Biochemist: The target is a flavodoxin from Eubacteriales: MRTLIVYSTKYGTTEKCARILSEKLGGNTTLHNLKVSGTPDTNEFDTIIIGGSIYVGQMIKEVTDFCSNNTETLKNKKLGLFICCMRDKELAEQQLSTLYPKELLDKAMVKDYFGGEFIFSKMSFVDKLIAKVVAKAKEDVSTISEEKISSFANKIKAFA

The starting design is a 64-residue minibinder: QKLSRSEAKEKLKRLLKQLEEITDEEEYGKEIDKLVKELEDTYQNNKEYFDDDDAEEIVKLAEN

Folding the sequences together gives this model.
Amino acid sequence: MRTLIVYSTKYGTTEKCARILSEKLGGNTTLHNLKVSGTPDTNEFDTIIIGGSIYVGQMIKEVTDFCSNNTETLKNKKLGLFICCMRDKELAEQQLSTLYPKELLDKAMVKDYFGGEFIFSKMSFVDKLIAKVVAKAKEDVSTISEEKISSFANKIKAFA
Amino acid sequence: QKLSRSEAKEKLKRLLKQLEEITDEEEYGKEIDKLVKELEDTYQNNKEYFDDDDAEEIVKLAEN
Repeated sequence: MRTLIVYSTKYGTTEKCARILSEKLGGNTTLHNLKVSGTPDTNEFDTIIIGGSIYVGQMIKEVTDFCSNNTETLKNKKLGLFICCMRDKELAEQQLSTLYPKELLDKAMVKDYFGGEFIFSKMSFVDKLIAKVVAKAKEDVSTISEEKISSFANKIKAFA
Repeated sequence: QKLSRSEAKEKLKRLLKQLEEITDEEEYGKEIDKLVKELEDTYQNNKEYFDDDDAEEIVKLAEN
């Protein structure tokens, strides 16, 4: 199984999740950060996993662009989708089910949310204002779930 | 164009309240992007006025 994890991150949380996921998958797993490099070559990979952070209710732009520009190629792969978000349960599921293109959501074998973080010392002035006013976050918080990442990895490996 | 300190603070407050009011609606994605961009531009053009104490003040004003 040759697996590519394609992700983008603003403050590092999605990268942390992608690295944890890679370790749990093991084997031939490659990480590709869309903020550092352009569009990856997906031809050598059997399985593609795409992950992005949710910023003010919207998928991070690099992930949105990657999905929209590569839909036909991705539909022909074994596909996993995840998000990193501060919402939980029903609201996180709603973001997961609406913030990827429908064709990819329908094709994906595994979809989940892994949680997120607000680490105010890393955040820009405006993002701190938004987190405090819109998300009502008063202090640093991490809701990253290694259990969900492990479950996601096990499901991916079961389809290999 | 650079604003006075008072004008910049009021604009940031207004934009934050607008953003809070619309964030639960998926159909407003383009409006969210515009508001976030305007928040960023307003801060960047006036950033010498603002530190973490000012952030806390603006948050309190926007919550009223």

How does it sit?

Structural biologist: The structures and binding outcomes here all come from computation, not measurement. Three binder helices gather around a helical stretch of the target bearing Phe125, Val126, Leu129, Ile130, Val133 and Val134. The binder's first helix contributes Leu16 and Leu19, its second Leu39 and Tyr43, and its third Ala55, Ile58, Val59 and Ala62. Binder Ile32 and Val36 reach target Val56 and Tyr55, respectively, and salt bridges line the rim. This design is our initial reference.

Biochemist: How does binding shift with serine in place of the binder's Asp33, isoleucine in place of Glu40 and tyrosine in place of Ala55?

Structural biologist: Predicted binding drops sharply, and no reliable pose emerges. Ala55 rests against target Phe125, where tyrosine may be too bulky, but Glu40 also touches target Val126, so the blame is unsettled.

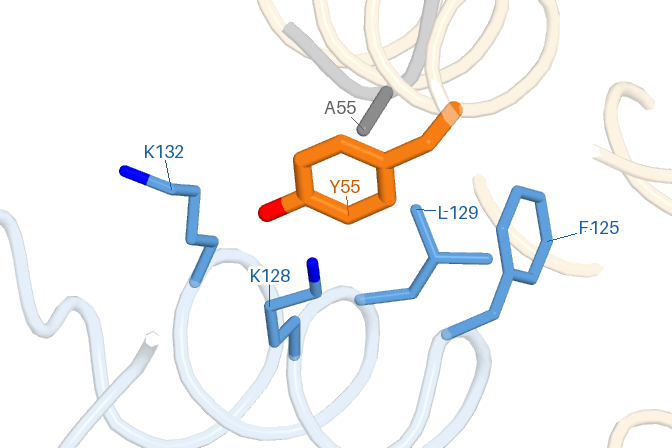
Tyrosine in place of binder Ala55 near target Phe125, Lys128, Leu129 and Lys132, with the old side chain gray, the new one orange and target residues blue. Dashes in these pictures mark polar contacts in a single prediction; the text follows the consensus of the predictions, so the two can differ.

Biochemist: Does it hurt to put glutamate in place of Asp33, lysine in place of Tyr43 and threonine in place of Asp51?

Structural biologist: Yes, predicted binding suffers. Positions 33 and 51 only graze the target, before and after. Lysine still reaches target Phe125 and Val126, but a flexible, charged chain probably covers them less well than an aromatic ring.

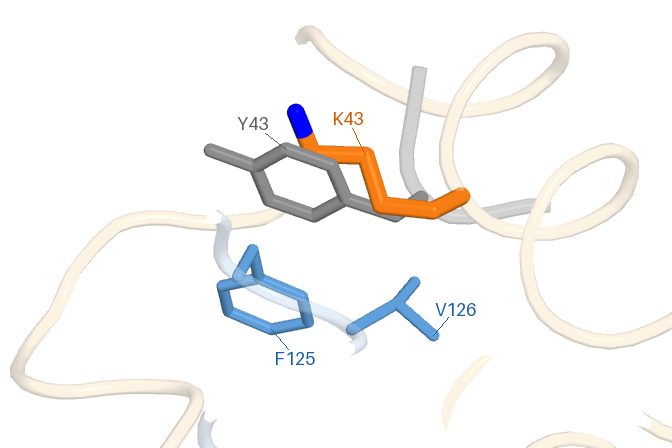
Lysine in place of binder Tyr43, beside target Phe125 and Val126.

Biochemist: Which describes tyrosine in place of Leu16, isoleucine in place of Glu26 and asparagine in place of Ile58: stronger than the reference, or weaker?

Structural biologist: Much weaker in the prediction, with no trustworthy placement. Leu16 nestles among target Leu129, Ile130 and Val133, and Ile58 covers target Phe125 and Leu129. Crowding the first site or making the second polar could each disrupt that greasy surface.

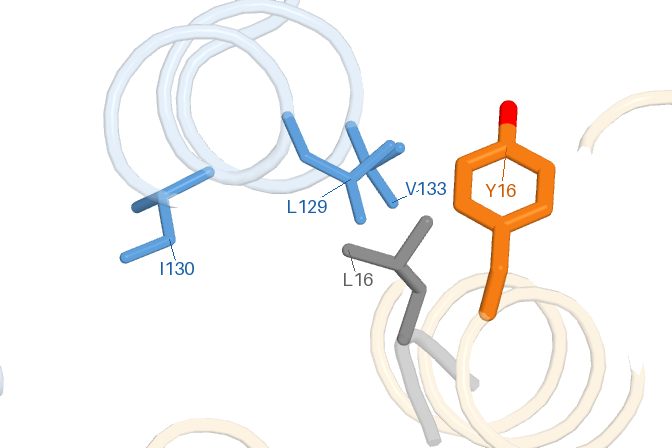
Tyrosine in place of binder Leu16, near target Leu129, Ile130 and Val133.

Biochemist: Is binding preserved with valine in place of Glu40 and aspartate in place of Val59?

Structural biologist: No, it is predicted to fall steeply, leaving the pose uncertain. Val59 lies against target Leu129, Lys132 and Val133, where burying a carboxylate should be costly. Valine at 40 may contribute, since beta-branched residues are less suited to helices.

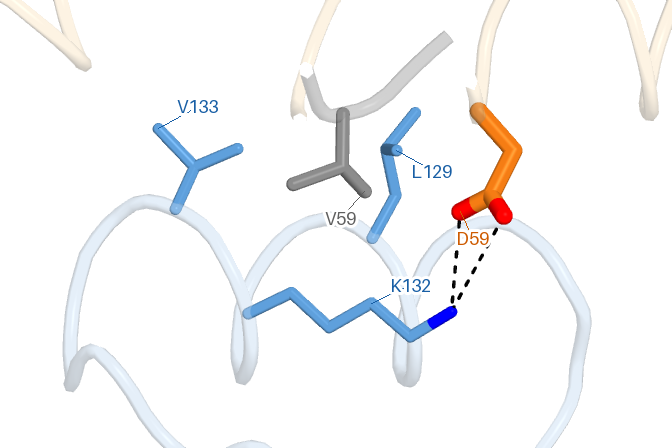
Aspartate in place of binder Val59, near target Leu129, Lys132 and Val133.

Biochemist: Is the design stronger or weaker with methionine in place of Leu39, phenylalanine in place of Ala55 and aspartate in place of Val59?

Structural biologist: Weaker, as modelled. Phe55 spreads across target Phe125, Lys128, Leu129 and Lys132, so a ring can fit there. But Asp59 hardly reaches valine's old partners, and Met39 trades target Ile130 for Val126. Binder Asp52 also loses its salt bridge to target Lys128, and binder Ala62 leaves target Val133.

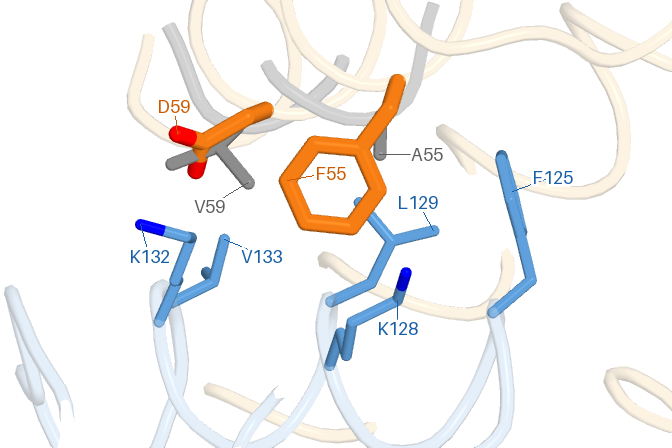
Phenylalanine in place of binder Ala55 and aspartate in place of Val59, near target Phe125, Leu129, Lys132 and Val133.

Biochemist: What shift comes with tyrosine in place of Leu16 and alanine in place of Val59?

Structural biologist: A large predicted drop, without a dependable pose. Both original side chains meet target Leu129 and Val133. Tyrosine may overfill its share of that patch while alanine leaves a gap.

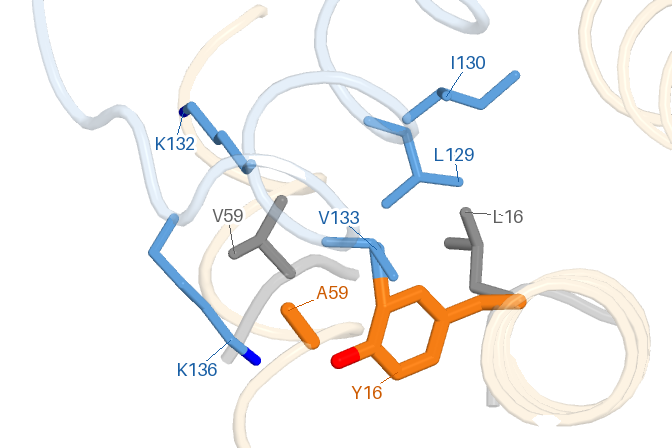
Tyrosine in place of binder Leu16 and alanine in place of Val59, around target Leu129, Ile130 and Val133.

Biochemist: Does tyrosine in place of Leu16, with asparagine in place of Thr23, hurt binding?

Structural biologist: Yes, the prediction is far poorer, and the pose is again unresolved. Thr23 touches target Val134, which may matter. Still, Tyr16 has now accompanied this result with three different sets of swaps, suggesting that the site suits leucine's smaller, nonpolar shape.

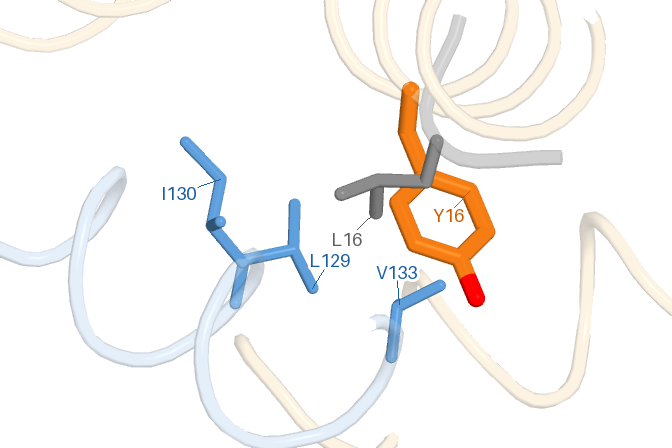
Tyrosine in place of binder Leu16, facing target Leu129, Ile130 and Val133.

Biochemist: Would you call asparagine in place of Asp33, with valine in place of Ala55, a stronger binder or a weaker one?

Structural biologist: A stronger one, by prediction. Valine keeps alanine's contact with target Phe125 and adds target Lys128 and Lys132, whose long stems offer nonpolar surface. Position 33 still only brushes target Gln58. Fuller packing is the likelier explanation, though neither swap is isolated. Both enter the reference.

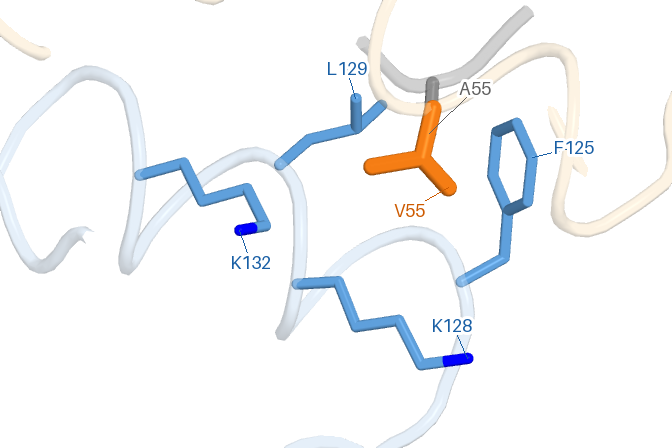
Valine in place of binder Ala55, near target Phe125, Lys128, Leu129 and Lys132.

Biochemist: Is binding preserved with arginine in place of Lys11, alanine in place of Glu20 and isoleucine in place of Val36?

Structural biologist: Preserved and improved, the prediction says. Ile36, one carbon larger, keeps target Tyr55 and adds target Val56. Binder Glu25 now settles against target Gly57, with a backbone hydrogen bond to target Gln58 and a salt bridge to target Arg87. Ala20 gives up the bridge to target Lys136, binder Thr23 leaves target Val134, and position 11 has no lasting contact either way. The swaps share the credit, and all join the reference.

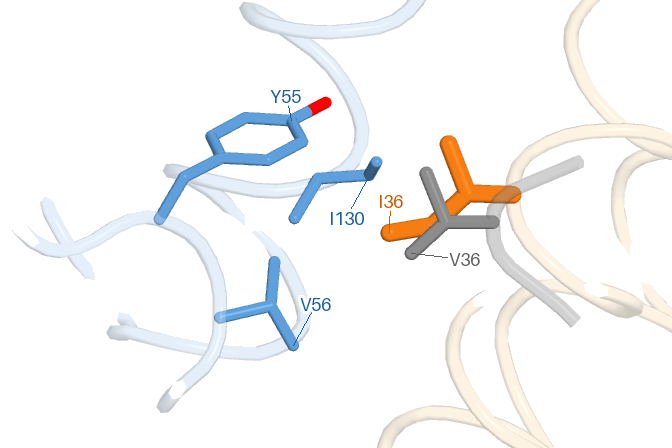
Isoleucine in place of binder Val36, near target Tyr55, Val56 and Ile130.

Biochemist: Stronger or weaker with asparagine in place of Leu39, arginine in place of Tyr43 and glycine in place of Glu63?

Structural biologist: Far weaker in the model, with no convincing pose. Leu39 covers target Ile130, and Tyr43 covers target Phe125 and Val126, so polar replacements plausibly strip away hydrophobic packing. Glu63 only skims the target, though glycine could loosen its helix.

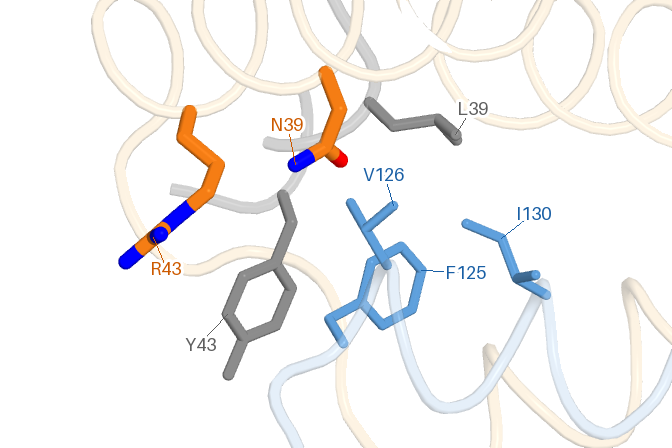
Asparagine in place of binder Leu39 and arginine in place of Tyr43, near target Phe125, Val126 and Ile130.

Biochemist: Does binding shift with aspartate in place of Arg14, asparagine in place of Glu40 and lysine in place of Asp51?

Structural biologist: Predicted binding stays about level, and the reference stands. Asn40 touches target Val126 as glutamate does. Position 14 makes no stable contact and 51 merely grazes target Phe125, which may explain why both charges can be reversed.

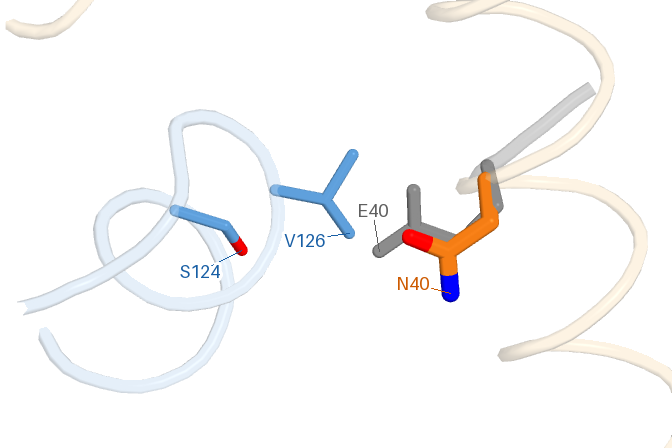
Asparagine in place of binder Glu40, near target Ser124 and Val126.

Biochemist: Do serine in place of Lys37 and glutamate in place of Asp52 hurt?

Structural biologist: No, expected binding is essentially unchanged, so neither swap is kept. Position 37 stays clear of the interface, and the longer glutamate maintains the salt bridge to target Lys128. Either acid seems to serve.

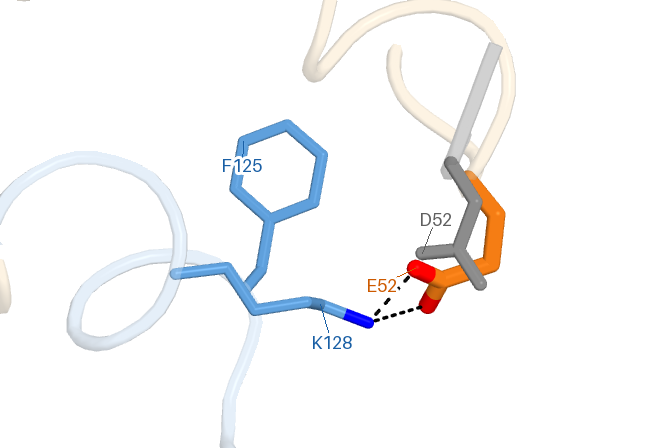
Glutamate in place of binder Asp52, near target Phe125 and Lys128.

Biochemist: Which fits valine in place of Asp51 and leucine in place of Ile58, stronger or weaker?

Structural biologist: Weaker, according to the prediction. Val51 remains peripheral, and Leu58 still meets target Phe125 and Leu129. However, binder Leu16 loses target Ile130 and Val133, and binder Ala62 loses that valine too. Different branching at 58 may alter how the helices seat.

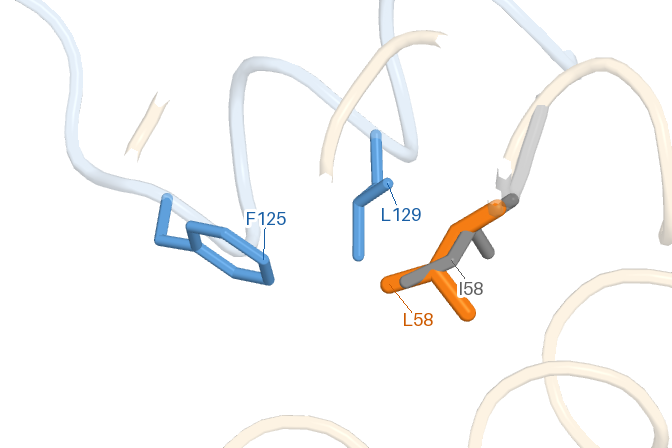
Leucine in place of binder Ile58, beside target Phe125 and Leu129.

Biochemist: Does binding hold with leucine in place of Phe50 and asparagine in place of Glu63?

Structural biologist: No, modelled binding is reduced. Asn63 gains a hydrogen bond to target Lys136, but binder Glu56 stops packing against target Lys132. Leu50 still touches target Phe125, perhaps less effectively than one ring against another. The contacts don't settle the cause.

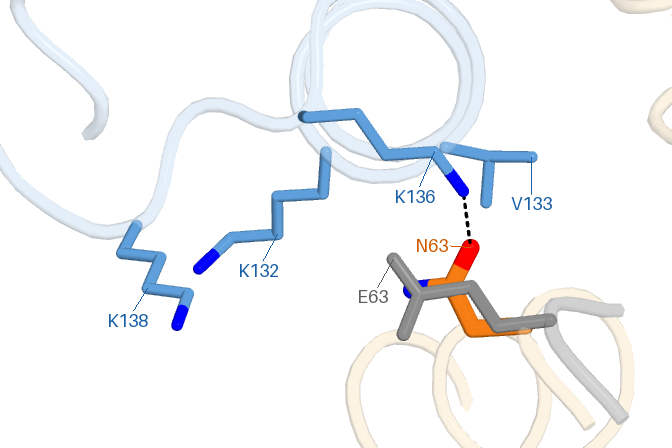
Asparagine in place of binder Glu63, near target Lys132, Val133, Lys136 and Lys138.

Biochemist: Is it stronger or weaker with lysine in place of Ile32 and asparagine in place of Glu40?

Structural biologist: Predicted to be weaker. The swapped positions keep their partners, target Val56 and Val126, but binder Glu25 loses its hold on target Gly57, Gln58 and Arg87, with binder Asp24 taking over the salt bridge. Asn40 is tolerated in an earlier round, so I suspect the charge beside nonpolar target Val56.

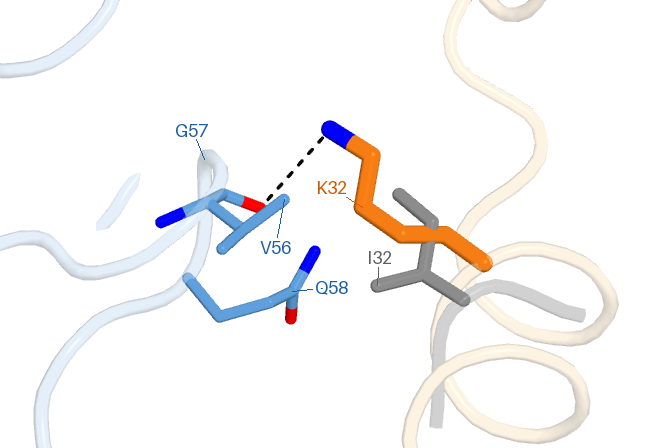
Lysine in place of binder Ile32, near target Val56, Gly57 and Gln58.

Biochemist: Which way does binding move with asparagine in place of Glu25 and phenylalanine in place of Ile32?

Structural biologist: Steeply downward, in the prediction. Neutral Asn25 keeps none of glutamate's contacts, and binder Glu26 leaves target Thr98. Phe32 still meets target Val56, though its bulk may displace the neighboring loop. A new hydrogen bond from binder Tyr28 to target Arg87 apparently cannot compensate.

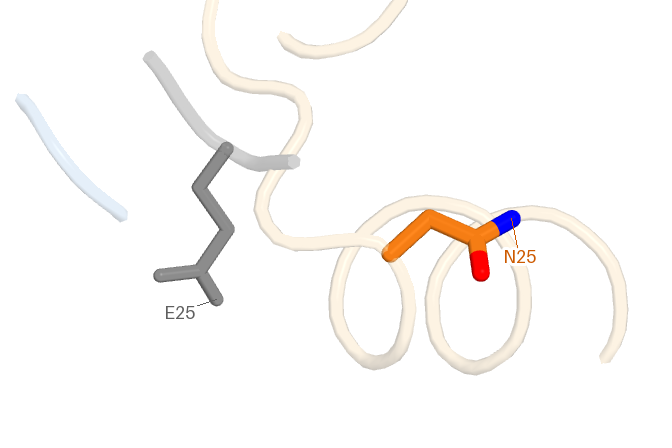
Asparagine in place of binder Glu25, with the old binder laid onto the new pose and no target residue close enough to draw.

Biochemist: Is there harm in serine in place of Glu25, phenylalanine in place of Asp54 and isoleucine in place of Val55?

Structural biologist: Yes, computed binding declines. Ser25 lets go of the target, and Phe54 loses aspartate's contact with target Phe125 despite being more hydrophobic. Ile55 retains most of valine's partners but not target Lys128, whose bridge to binder Asp52 also disappears. Any of these losses could matter.

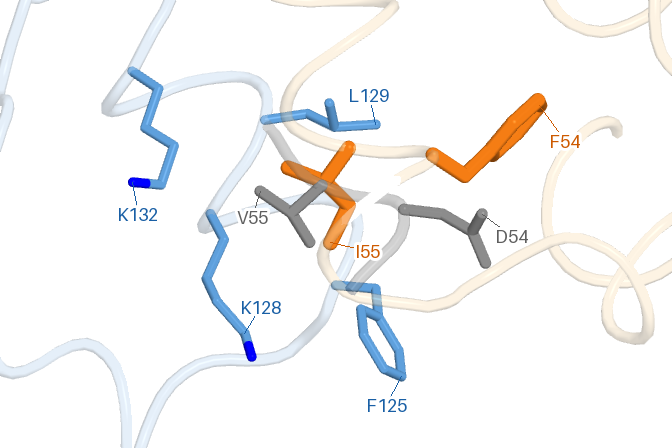
Isoleucine in place of binder Val55 and phenylalanine in place of Asp54, near target Phe125, Lys128, Leu129 and Lys132.

Biochemist: Do asparagine in place of Gly29 and methionine in place of Ala62 make a stronger binder or a weaker one?

Structural biologist: A much weaker one, as predicted. Asn29 still just brushes target Gln58 and Met62 still meets target Val133, yet binder Glu25 loses its contacts with target Gly57, Gln58 and Arg87. Enlarging either small residue might push the binder out of register.

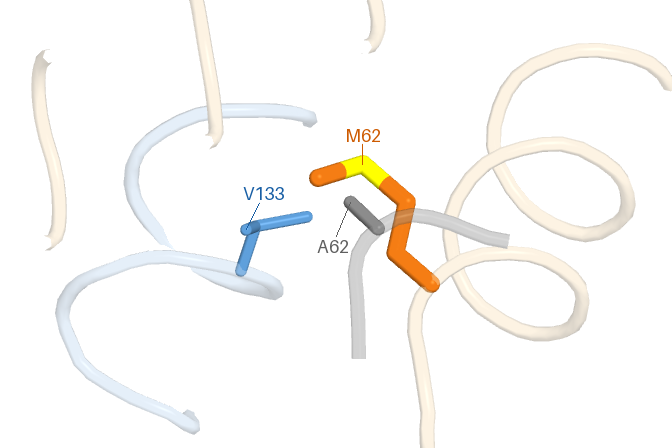
Methionine in place of binder Ala62, beside target Val133.

Biochemist: Is binding preserved with leucine in place of Ala20, isoleucine in place of Leu39 and valine in place of Ile58?

Structural biologist: No, it is predicted to be greatly reduced. Leu20 gains packing on target Val133, but Ile39 moves from target Ile130 to Val126, and the shorter Val58 loses target Phe125. Binder Glu25 also loses its hydrogen bond to target Gln58. Staying hydrophobic seems insufficient when the shapes change.

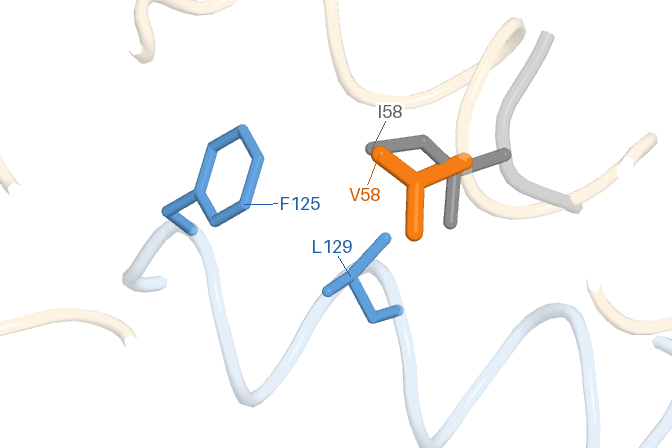
Valine in place of binder Ile58, near target Phe125 and Leu129.

Biochemist: Which design comes out best overall?

Structural biologist: The reference from round nine, carrying Arg11, Ala20, Asn33, Ile36 and Val55. It is predicted to bind far better than the start, with a confidently modelled interface. Its sequence is: QKLSRSEAKERLKRLLKQLAEITDEEEYGKEINKLIKELEDTYQNNKEYFDDDDVEEIVKLAEN

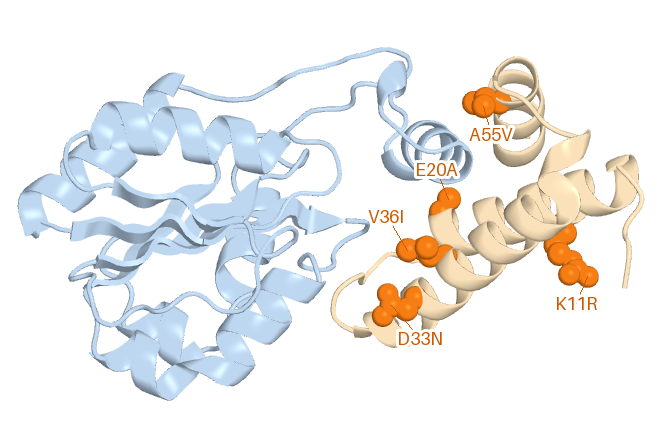
The final complex, with the target pale blue, the binder pale orange and side chains that differ from the start as orange spheres.

Biochemist: So what does this target want from a binder?

Structural biologist: The predictions favor closely fitted nonpolar cover for the target's helix from Phe125 to Val134. On the binder, that means leucines at 16, 19 and 39, aromatics at 43 and 50, isoleucine at 58, valines at 55 and 59, and alanine at 62. Isoleucines at 32 and 36 cover the target's Tyr55 and Val56 patch. At the rim, they favor Glu25 reaching target Gln58 and Arg87, and an acid at 52 facing target Lys128. Binder positions 14, 37 and 51 look tolerant of polar swaps, and 40 accepts asparagine.

Since every round combines swaps, individual preferences remain inferences. The predictions argue against tyrosine at 16, charged or polar replacements at 32, 39, 43, 58 and 59, extra bulk at 29 or 62, and changes that dislodge Glu25. Even a similar hydrophobic side chain can come with lost packing elsewhere.